A glutamate on one helix of the target, the RNA polymerase ECF-type sigma factor of Marinicella sp. NBU2979, lay at the heart of the site, where the binder, an antibody Fv, met it with several heavy-chain residues. All structures here were modelled, and all binding outcomes were predicted from those models rather than measured.

Target sequence, possibly a single domain: MKSEKVYIEYLLLKAQAGNAQAGEDLMSILNAKIKAFALKLLGGSEAVDDCVQESLLKVYQRMNQLRQVKAVHAWIYRIVYSTCMDHIRKNPTTVNEAIEASEDLSDFERQLDIKAAIAALPKGQQVIIYLFYYEGFNVAEVAEILAKPAGTIKYLLFTARDQIKSKLNQN

Starting design: VH: EVKLVESEGGLVQPGSSMKFSCTASGFTFSSYSMAWVRQVPGKGLEWVANITSKIDFADYLDSLKSRFIISRDNAKNILYLQMSSLKSEDTATYYCAREDEDTDTFYWGQGTTLTVSS VL: DIVMTQSQKFMSTSVGDRVSVTCKASQNIYPFLAWYQQKPGQSPKALIYSASSRYSGVPDRFTGSGSGTDFTLTINNVQSEDLAYFCQQMFNTRPTFGGGTKLEIK

This is the structural model for those sequences.
């Protein structure tokens, strides 16, 4: 995870310096990350592939404008979030149904209990848990990615942790 | 002493362009997300756009996205709103606003009035 | 979008009275609601954040309450300068505002 983040930063610097192959390599690596996050936001919706392609295009078109290389990780996720939310606002009925249907039950035992506790949370809190614990973003970064106040993120993260902990202790 | 001062407003014709600036002082401008909010006569307050502090990401009210551009100059402590293809519906008092991370509220400038009329 | 509804546009009251201004959200916004006061010709001023926390320097005659979808600003001992009040949600990506409630002081 740390080595991939450093490699992404390296590829960005080389692409900004005019290295076309570094730009192509960067887009290739970002495709998987963008898709994983778009799936978290949209579920199995038919809009996922469109959002991924639109997000990659925006990254390609705008990456030379990014002044702080270390900000690239949160910046990419904000582009994905904004792109997916634009699609949801334009097509609210279809996307909401797909989000509800997309849960994967492939891991069992204790991981299944944790996944079930997370899946019981409101979708917005599930995304916060993903960004904070899986992707390792801090509260300020999550706030910028999701366009929410930092106090809102802190509160939602705290209540999500409480709900998960309470559900696991009941079992 | 947080201070936000918007540029002078005006009366313009439909289809015109206009650019507002907002000069910020009394805080580290580059550390705060900034916004434009307008107060439309008879309709109240409407968020127009914001631009984030750390990644300079701009977001807009959907109906304004094609006509309005928010930007910032962190070296000069200035927030901008470029407005094009203005309509009578854009008549409002426009406020420069700082997003306050401690209270999750806005700190508002004095406001500047745009009138779009024939 | 989260719609914020203030069903009372105007409320008649007298100096010294107790008044309650209400705000409804179209979905659960937890406690992520602010109350603002606005005087004619002036910019809005924050009174309450997080539904019930007073902003620095705000008198204790202003009390916020509620969570979820139903929120109330209670104003005790109404003053002659209490004019307009509106709510704002700060829960999702784009803040939205109530239409406002104007106090008419007799």
């Amino acid at each position: 995870m740390k080595s991939e983040k450093v490699y992404i930063e390296y590829l960005l610097l080389k692409a900004q310096a005019g290295n076309a192959q570094a730009g192509e390599d960067l887009m290739s690596i970002l495709n998987a990350k963008i898709k994983a996050f778009a799936l978290k936001l949209l579920g199995g919706s038919e809009a996922v592939d469109d959002c991924v392609q639109e997000s990659l295009l925006k990254v390609y078109q705008r990456m030379n404008q990014l002044r702080q290389v270390k900000a690239v990780h949160a910046w990419i996720y904000r582009i994905v979030y904004s792109t997916c939310m634009d699609h949801i606002r334009k097509n609210p009925t279809t996307v909401n149904e797909a989000i509800e249907a997309s849960e994967d039950l492939s891991d069992f035992e204790r991981q299944l209990d944790i996944k079930a506790a997370i899946a019981a949370l409101p979708k917005g809190q599930q995304v916060i848990i993903y960004l904070f614990y899986y992707e390792g973003f801090n509260v300020a970064e999550v706030a910028e990615i999701l366009a929410k106040p930092a106090g809102t993120i802190k509160y939602l993260l705290f209540t999500a942790r409480d709900q998960i902990k309470s559900k696991l202790n009941q079992n | 002493e947080v201070k936000l001062v918007e540029s002078e407003g005006g009366l313009v014709q439909p289809g015109s362009s206009m650019k507002f600036s907002c000069t910020a002082s009394g805080f580290t401008f580059s550390s705060y997300s900034m916004a434009w909010v307008r107060q439309v006569p008879g309709k109240g307050l409407e968020w127009v756009a914001n631009i984030t502090s750390k990644i300079d990401f701009a977001d807009y009210l959907d109906s304004l996205k094609s006509r309005f551009i928010i930007s910032r100059d962190n070296a000069k402590n200035i927030l901008y709103l470029q407005m094009s293809s203005l309509k009578s519906e854009d008549t409002a008092t426009y406020y420069c606003a700082r997003e306050d991370e401690d209270t999750d509220t806005f700190y508002w400038g004095q406001g500047t009035t745009l009138t779009v009329s024939s | 979008d989260i719609v914020m509804t203030q069903s009372q546009k105007f409320m008649s009251t007298s100096v010294g009275d107790r008044v309650s201004v209400t705000c409804k959200a179209s979905q659960n916004i937890y406690p992520f609601l602010a109350w603002y006061q606005q005087k004619p010709g002036q910019s809005p001023k924050a009174l309450i954040y997080s539904a019930s926390s007073r902003y620095s320097g705000v008198p204790d005659r202003f009390t916020g309450s509620g969570s979820g979808t139903d929120f109330t600003l209670t104003i005790n001992n109404v003053q002659s300068e209490d004019l307009a009040y509106f709510c704002q949600q700060m829960f999702n990506t784009r803040p939205t505002f109530g239409g406002g409630t104007k106090l008419e002081i007799k």

The prefixes H: and L: mark the binder's heavy and light chains, each numbered sequentially, and target residues carry no prefix. At the start, CDR-H2 engaged that glutamate, E144, and the helical stretch from A74 to S82. CDR-L1, CDR-L3 and CDR-H3 covered the A147–P149 loop and the following helix.

## Design 1: L:F32I

L:F32, in CDR-L1, rested against T152, Y155 and L156. With isoleucine in its place, predicted affinity fell. No reliable pose emerged, and the change was dropped. A short side chain branched near the backbone may fit this helix face poorly.

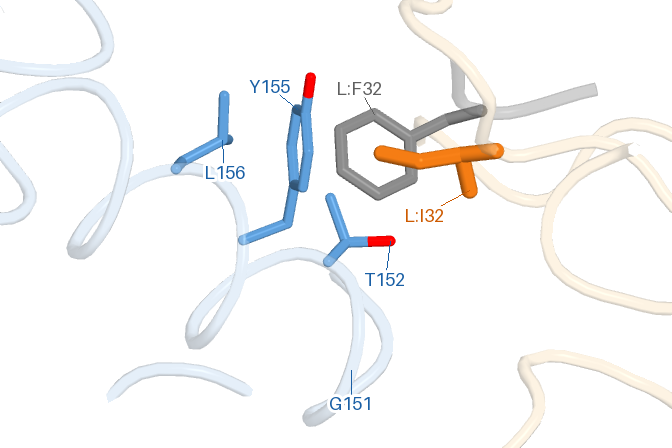
L:F32I beside T152, Y155 and L156, with the old side chain gray, the new one orange and target residues blue. Each close-up shows one of several predicted models, with close polar atoms joined by dashes; the text follows the consensus of the predictions, so the two can differ.

## Design 2: L:F32M

Replacing the same phenylalanine with methionine improved the modelled interface greatly. L:M32 kept T152 and Y155 but lost L156, while H:D104 gained a hydrogen bond to the G151 backbone and L:F91 packed against K148. A flexible, unbranched chain probably let the neighbouring loops settle better than either the ring or isoleucine did. This became the working design.

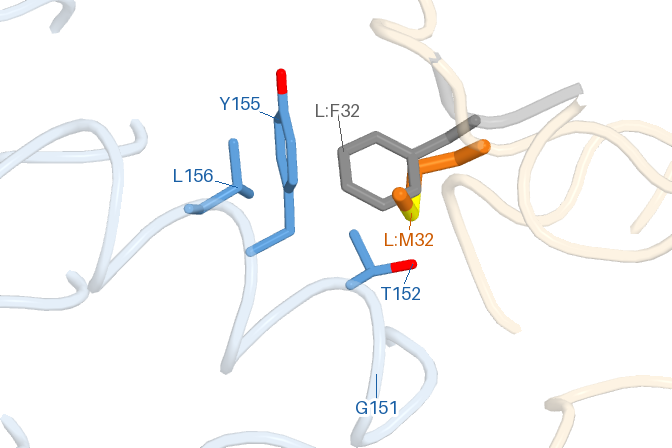
L:F32M with G151, T152, Y155 and L156.

## Design 3: L:T93Q

L:T93, in CDR-L3, lay along A147, K148 and P149 and bonded to the A147 backbone through both its backbone and its hydroxyl. The glutamine variant was predicted to bind much more weakly and was discarded. Its side chain bonded to the K148 backbone instead, and L:F91 lost its packing on K148. The longer polar group may have disturbed the loop's seating.

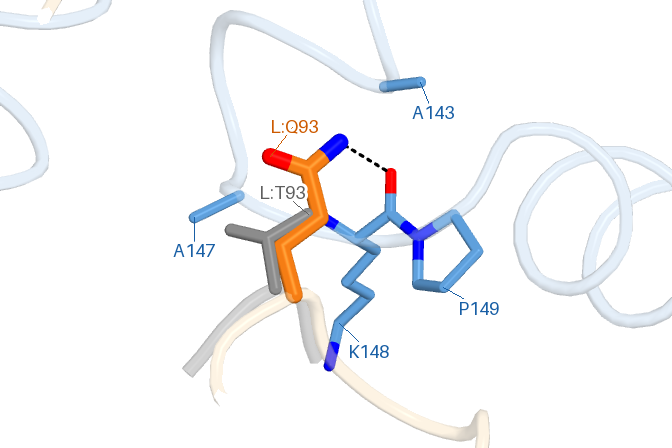
L:T93Q near A147, K148 and P149.

## Design 4: H:D56R

H:D56, in CDR-H2, only grazed R67. Arginine there lowered predicted affinity sharply and was not kept. The complex could not be modelled with confidence, plausibly because the change set a positive charge beside the target's own arginine.

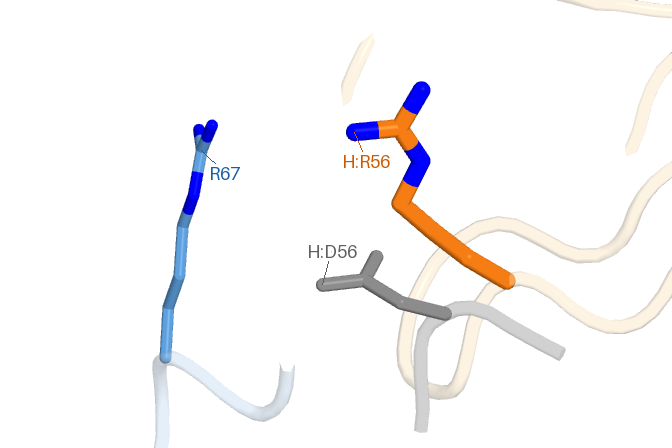
H:D56R next to R67.

## Design 5: H:T52H

H:T52, also in CDR-H2, packed against E144 and hydrogen-bonded to it. The histidine variant came out far behind in the prediction. It had no dependable pose and was set aside. The ring was probably too bulky to reproduce the small hydroxyl's close approach to the glutamate.

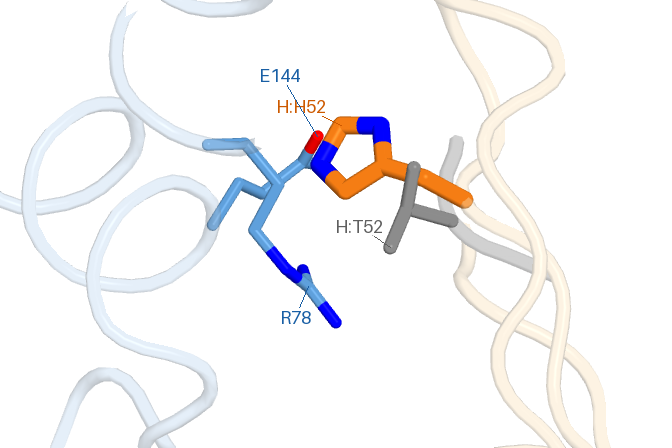
H:T52H, laid onto the earlier design's pose, with R78 and E144.

## Design 6: L:T93V

Valine replaced the threonine bonded to A147, matching its shape without its hydroxyl. Predicted affinity decreased, and threonine stayed. Packing and the backbone-to-backbone bond survived, but the side-chain bond was gone. A branched side chain may suit this spot only when it also supplies that bond.

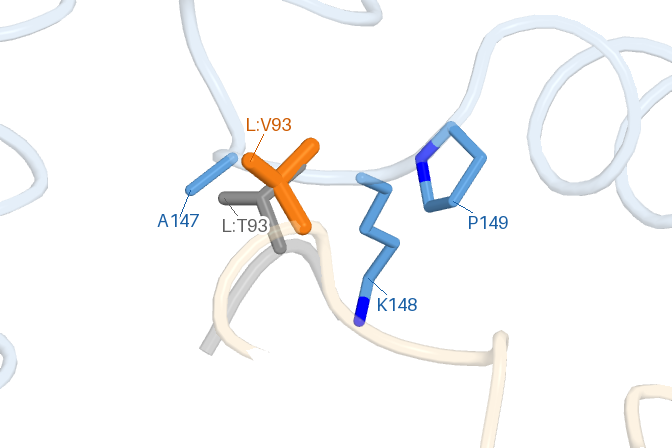
L:T93V against A147, K148 and P149.

## Design 7: L:M90F

L:M90, in CDR-L3, hydrogen-bonded to T152 through its backbone. On changing it to phenylalanine, the modelled interface deteriorated severely. No trustworthy pose was found, and methionine remained. Although the bond needed no particular side chain, a rigid ring may have strained the loop that presented it.

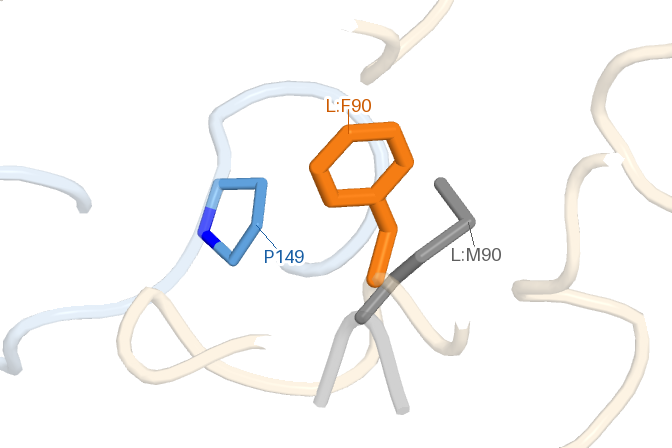
L:M90F near P149.

## Design 8: H:F57L

H:F57, in CDR-H2, packed against R78 and I79. With leucine, predicted affinity fell steeply, so the change was rejected. The binder's placement became uncertain, suggesting that a smaller aliphatic group could not cover this helix as the flat ring did.

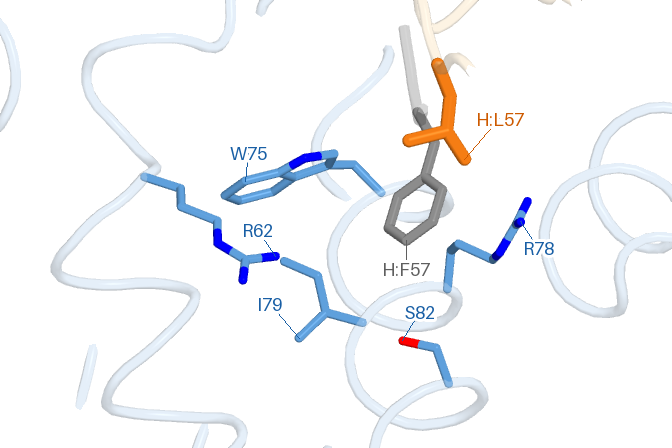
H:F57L facing W75, R78, I79 and S82.

## Design 9: H:S53K

H:S53, in CDR-H2, donated a hydrogen bond to E144. The lysine variant was predicted to bind more weakly and was not carried forward. Despite its complementary charge, lysine made no lasting target contact. H:K54 lost its backbone bond to E144 and H:I55 lost A74 and W75, although L:F91 gained a backbone bond to K148. Serine's short reach apparently helped hold CDR-H2 in place.

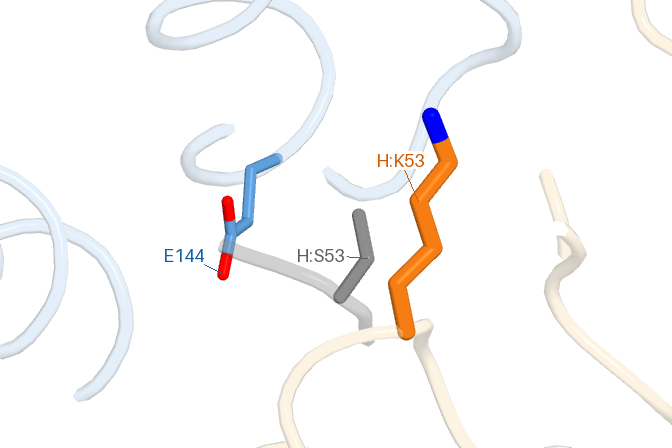
H:S53K beside E144.

## Design 10: L:M90Y

Tyrosine replaced the methionine whose backbone bonded to T152. This design came out behind in the prediction, and methionine was retained. The backbone bond persisted, so the contacts did not explain the decline. Both aromatics trailed methionine, which suggested a preference for a slimmer, flexible chain.

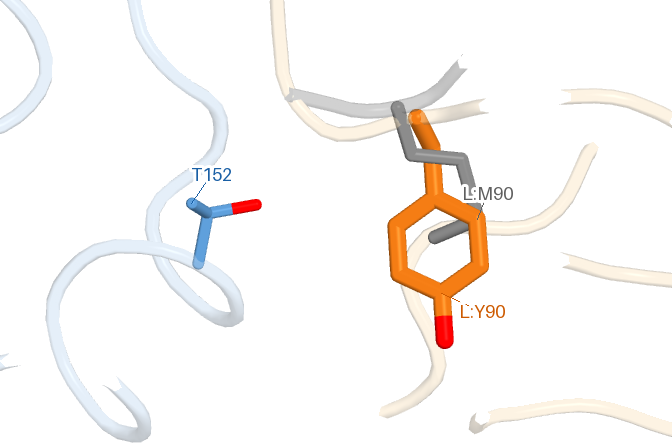
L:M90Y beside T152.

## Design 11: H:K54L

H:K54, in CDR-H2, lay against A140 and E144 and bonded to E144 through its backbone. With leucine, predicted affinity rose. H:L54 preserved those contacts and added packing on E141. The lysine had formed no salt bridge despite the nearby glutamates, so nonpolar bulk probably mattered more than charge. The change entered the working design.

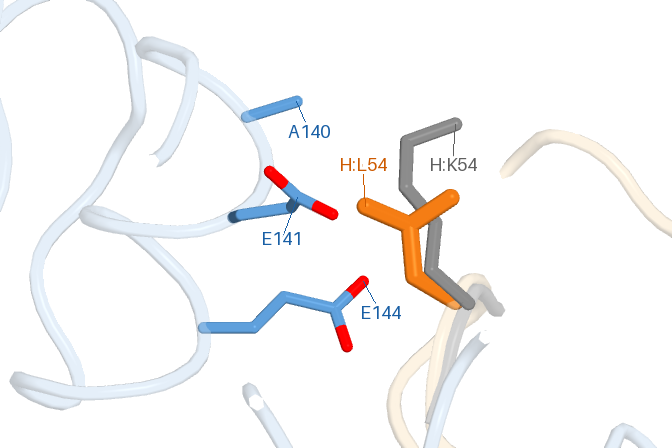
H:K54L with A140, E141 and E144.

## Design 12: H:L54G

Glycine removed the side chain that now covered A140, E141 and E144. Predicted affinity decreased sharply, and leucine stayed. The residue's own backbone bond survived, but its packing vanished, along with the H:T52 contacts and the H:S53 backbone bond to E144. A side chain here probably steadied the whole loop around the glutamate.

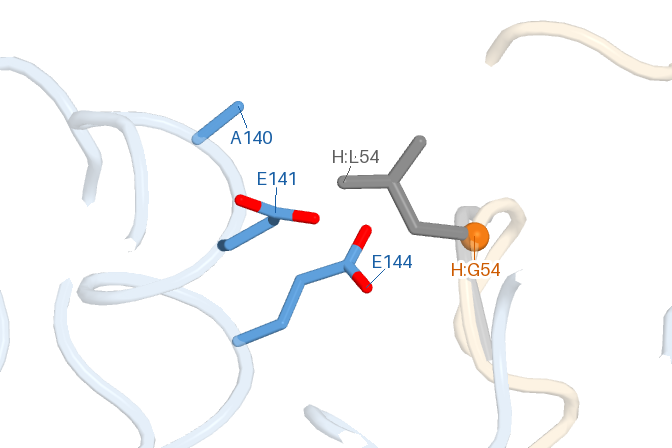
H:L54G with A140, E141 and E144.

## Design 13: L:N92I

L:N92, in CDR-L3, made only glancing contact with A147, K148 and P149. The isoleucine variant was predicted to bind far more weakly. It yielded no credible pose and was dropped. Such light contacts hardly explained the loss, though asparagine may have supported a loop conformation that isoleucine adopts poorly.

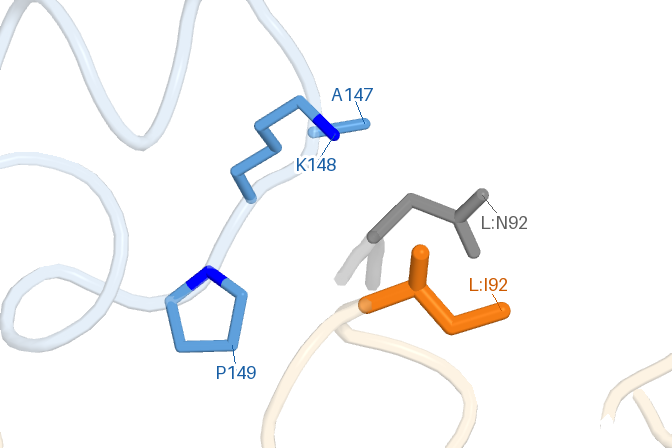
L:N92I near A147, K148 and P149.

## Design 14: H:F57I

Isoleucine replaced H:F57, which in the working design lay against R78. The modelled interface deteriorated greatly, and phenylalanine was kept. As with leucine, no pose could be assigned with confidence. Hydrophobicity alone seemed insufficient, perhaps because an aromatic face pairs better with arginine.

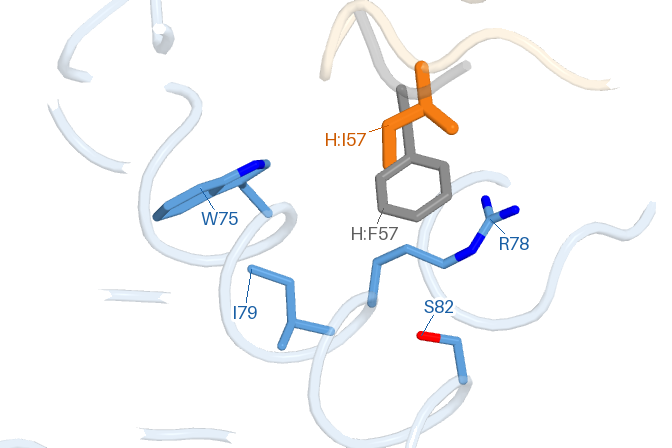
H:F57I facing W75, R78, I79 and S82.

## Design 15: H:D104L

H:D104, in CDR-H3, touched P149 and hydrogen-bonded to the backbone of G151 and T152. Leucine lowered predicted affinity and was not adopted. It kept P149 but lost both bonds, and H:I55 lost its backbone bond to E144. New contacts from H:E101 to A150 and G151, and from L:F91 to L156, did not compensate. The carboxylate probably suited the exposed backbone amides at the start of this helix.

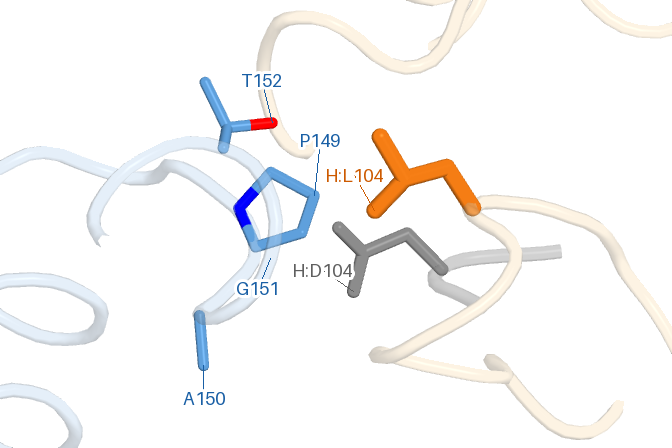
H:D104L with P149, A150, G151 and T152.

## Design 16: L:P95W

L:P95, in CDR-L3, had no sustained contact with the target. With tryptophan, the binder was predicted to bind much more tightly. L:W95 packed against P149, and H:K65 regained a salt bridge with D86, while H:D104 lost its bond to T152. The broad indole probably filled unused space against the proline ring. This became the working design.

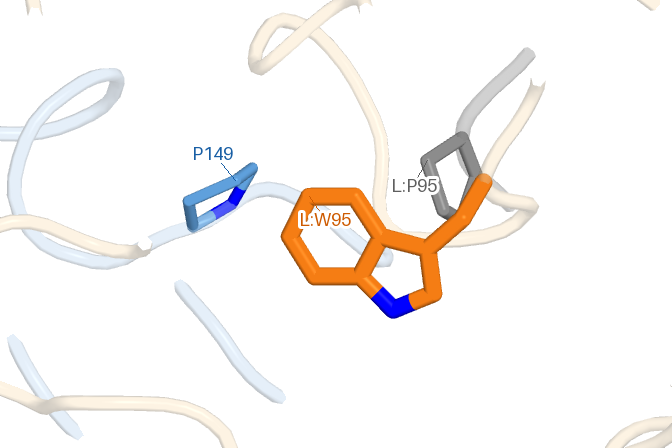
L:P95W beside P149.

## Design 17: L:T93M

Methionine replaced L:T93, which still lay along A147–P149 with both bonds to A147. Predicted affinity was essentially unchanged, and the working design stood. The packing and backbone-to-backbone bond remained without the hydroxyl bond, so that bond was dispensable here. Flexible nonpolar packing may have compensated where valine and glutamine did not, although those were tested on an earlier working design.

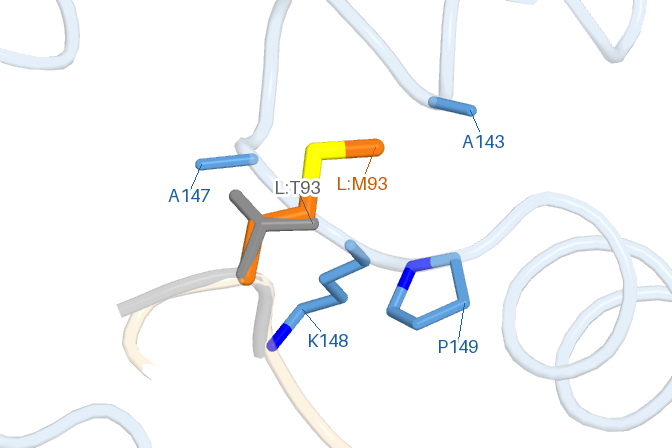
L:T93M near A147, K148 and P149.

## The final design

Design 16 was the best overall, carrying L:F32M, H:K54L and L:P95W. It came out far ahead of the start in the prediction, with a confidently modelled interface.

Final sequence: VH: EVKLVESEGGLVQPGSSMKFSCTASGFTFSSYSMAWVRQVPGKGLEWVANITSLIDFADYLDSLKSRFIISRDNAKNILYLQMSSLKSEDTATYYCAREDEDTDTFYWGQGTTLTVSS VL: DIVMTQSQKFMSTSVGDRVSVTCKASQNIYPMLAWYQQKPGQSPKALIYSASSRYSGVPDRFTGSGSGTDFTLTINNVQSEDLAYFCQQMFNTRWTFGGGTKLEIK

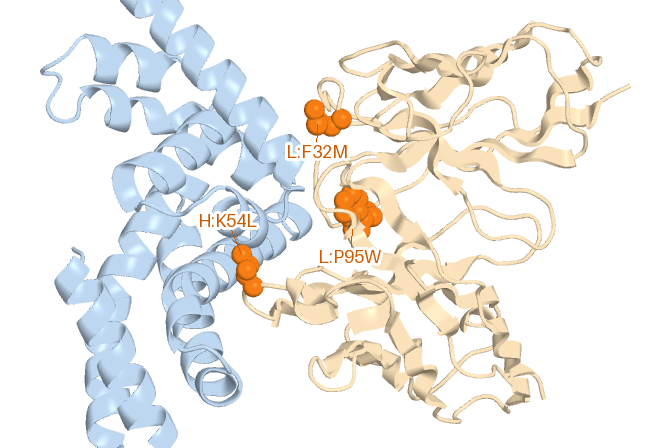
The final complex, with the target pale blue, the binder pale orange and side chains that differ from the start as orange spheres.

## What the target wants

Around E144, the predictions favored small hydroxyl side chains at H:52 and H:53, backed by leucine at H:54 and backbone hydrogen bonds from the loop. The R78 helix favored phenylalanine at H:57. Aspartate suited H:56, which paired with R67 in the final model.

At the A147–P149 loop and the following helix, the predictions favored tryptophan at L:95 against P149, aspartate at H:104 against the G151 backbone, and flexible methionines at L:32 and L:90. Asparagine was preferred at L:92, and threonine or methionine at L:93.

They disfavored positive charge facing R67, larger residues at H:52 or H:53, glycine at H:54, and branched aliphatic replacements at H:57, H:104, L:32, L:92 or L:93. Aromatics at L:90 and glutamine at L:93 also lowered predicted affinity.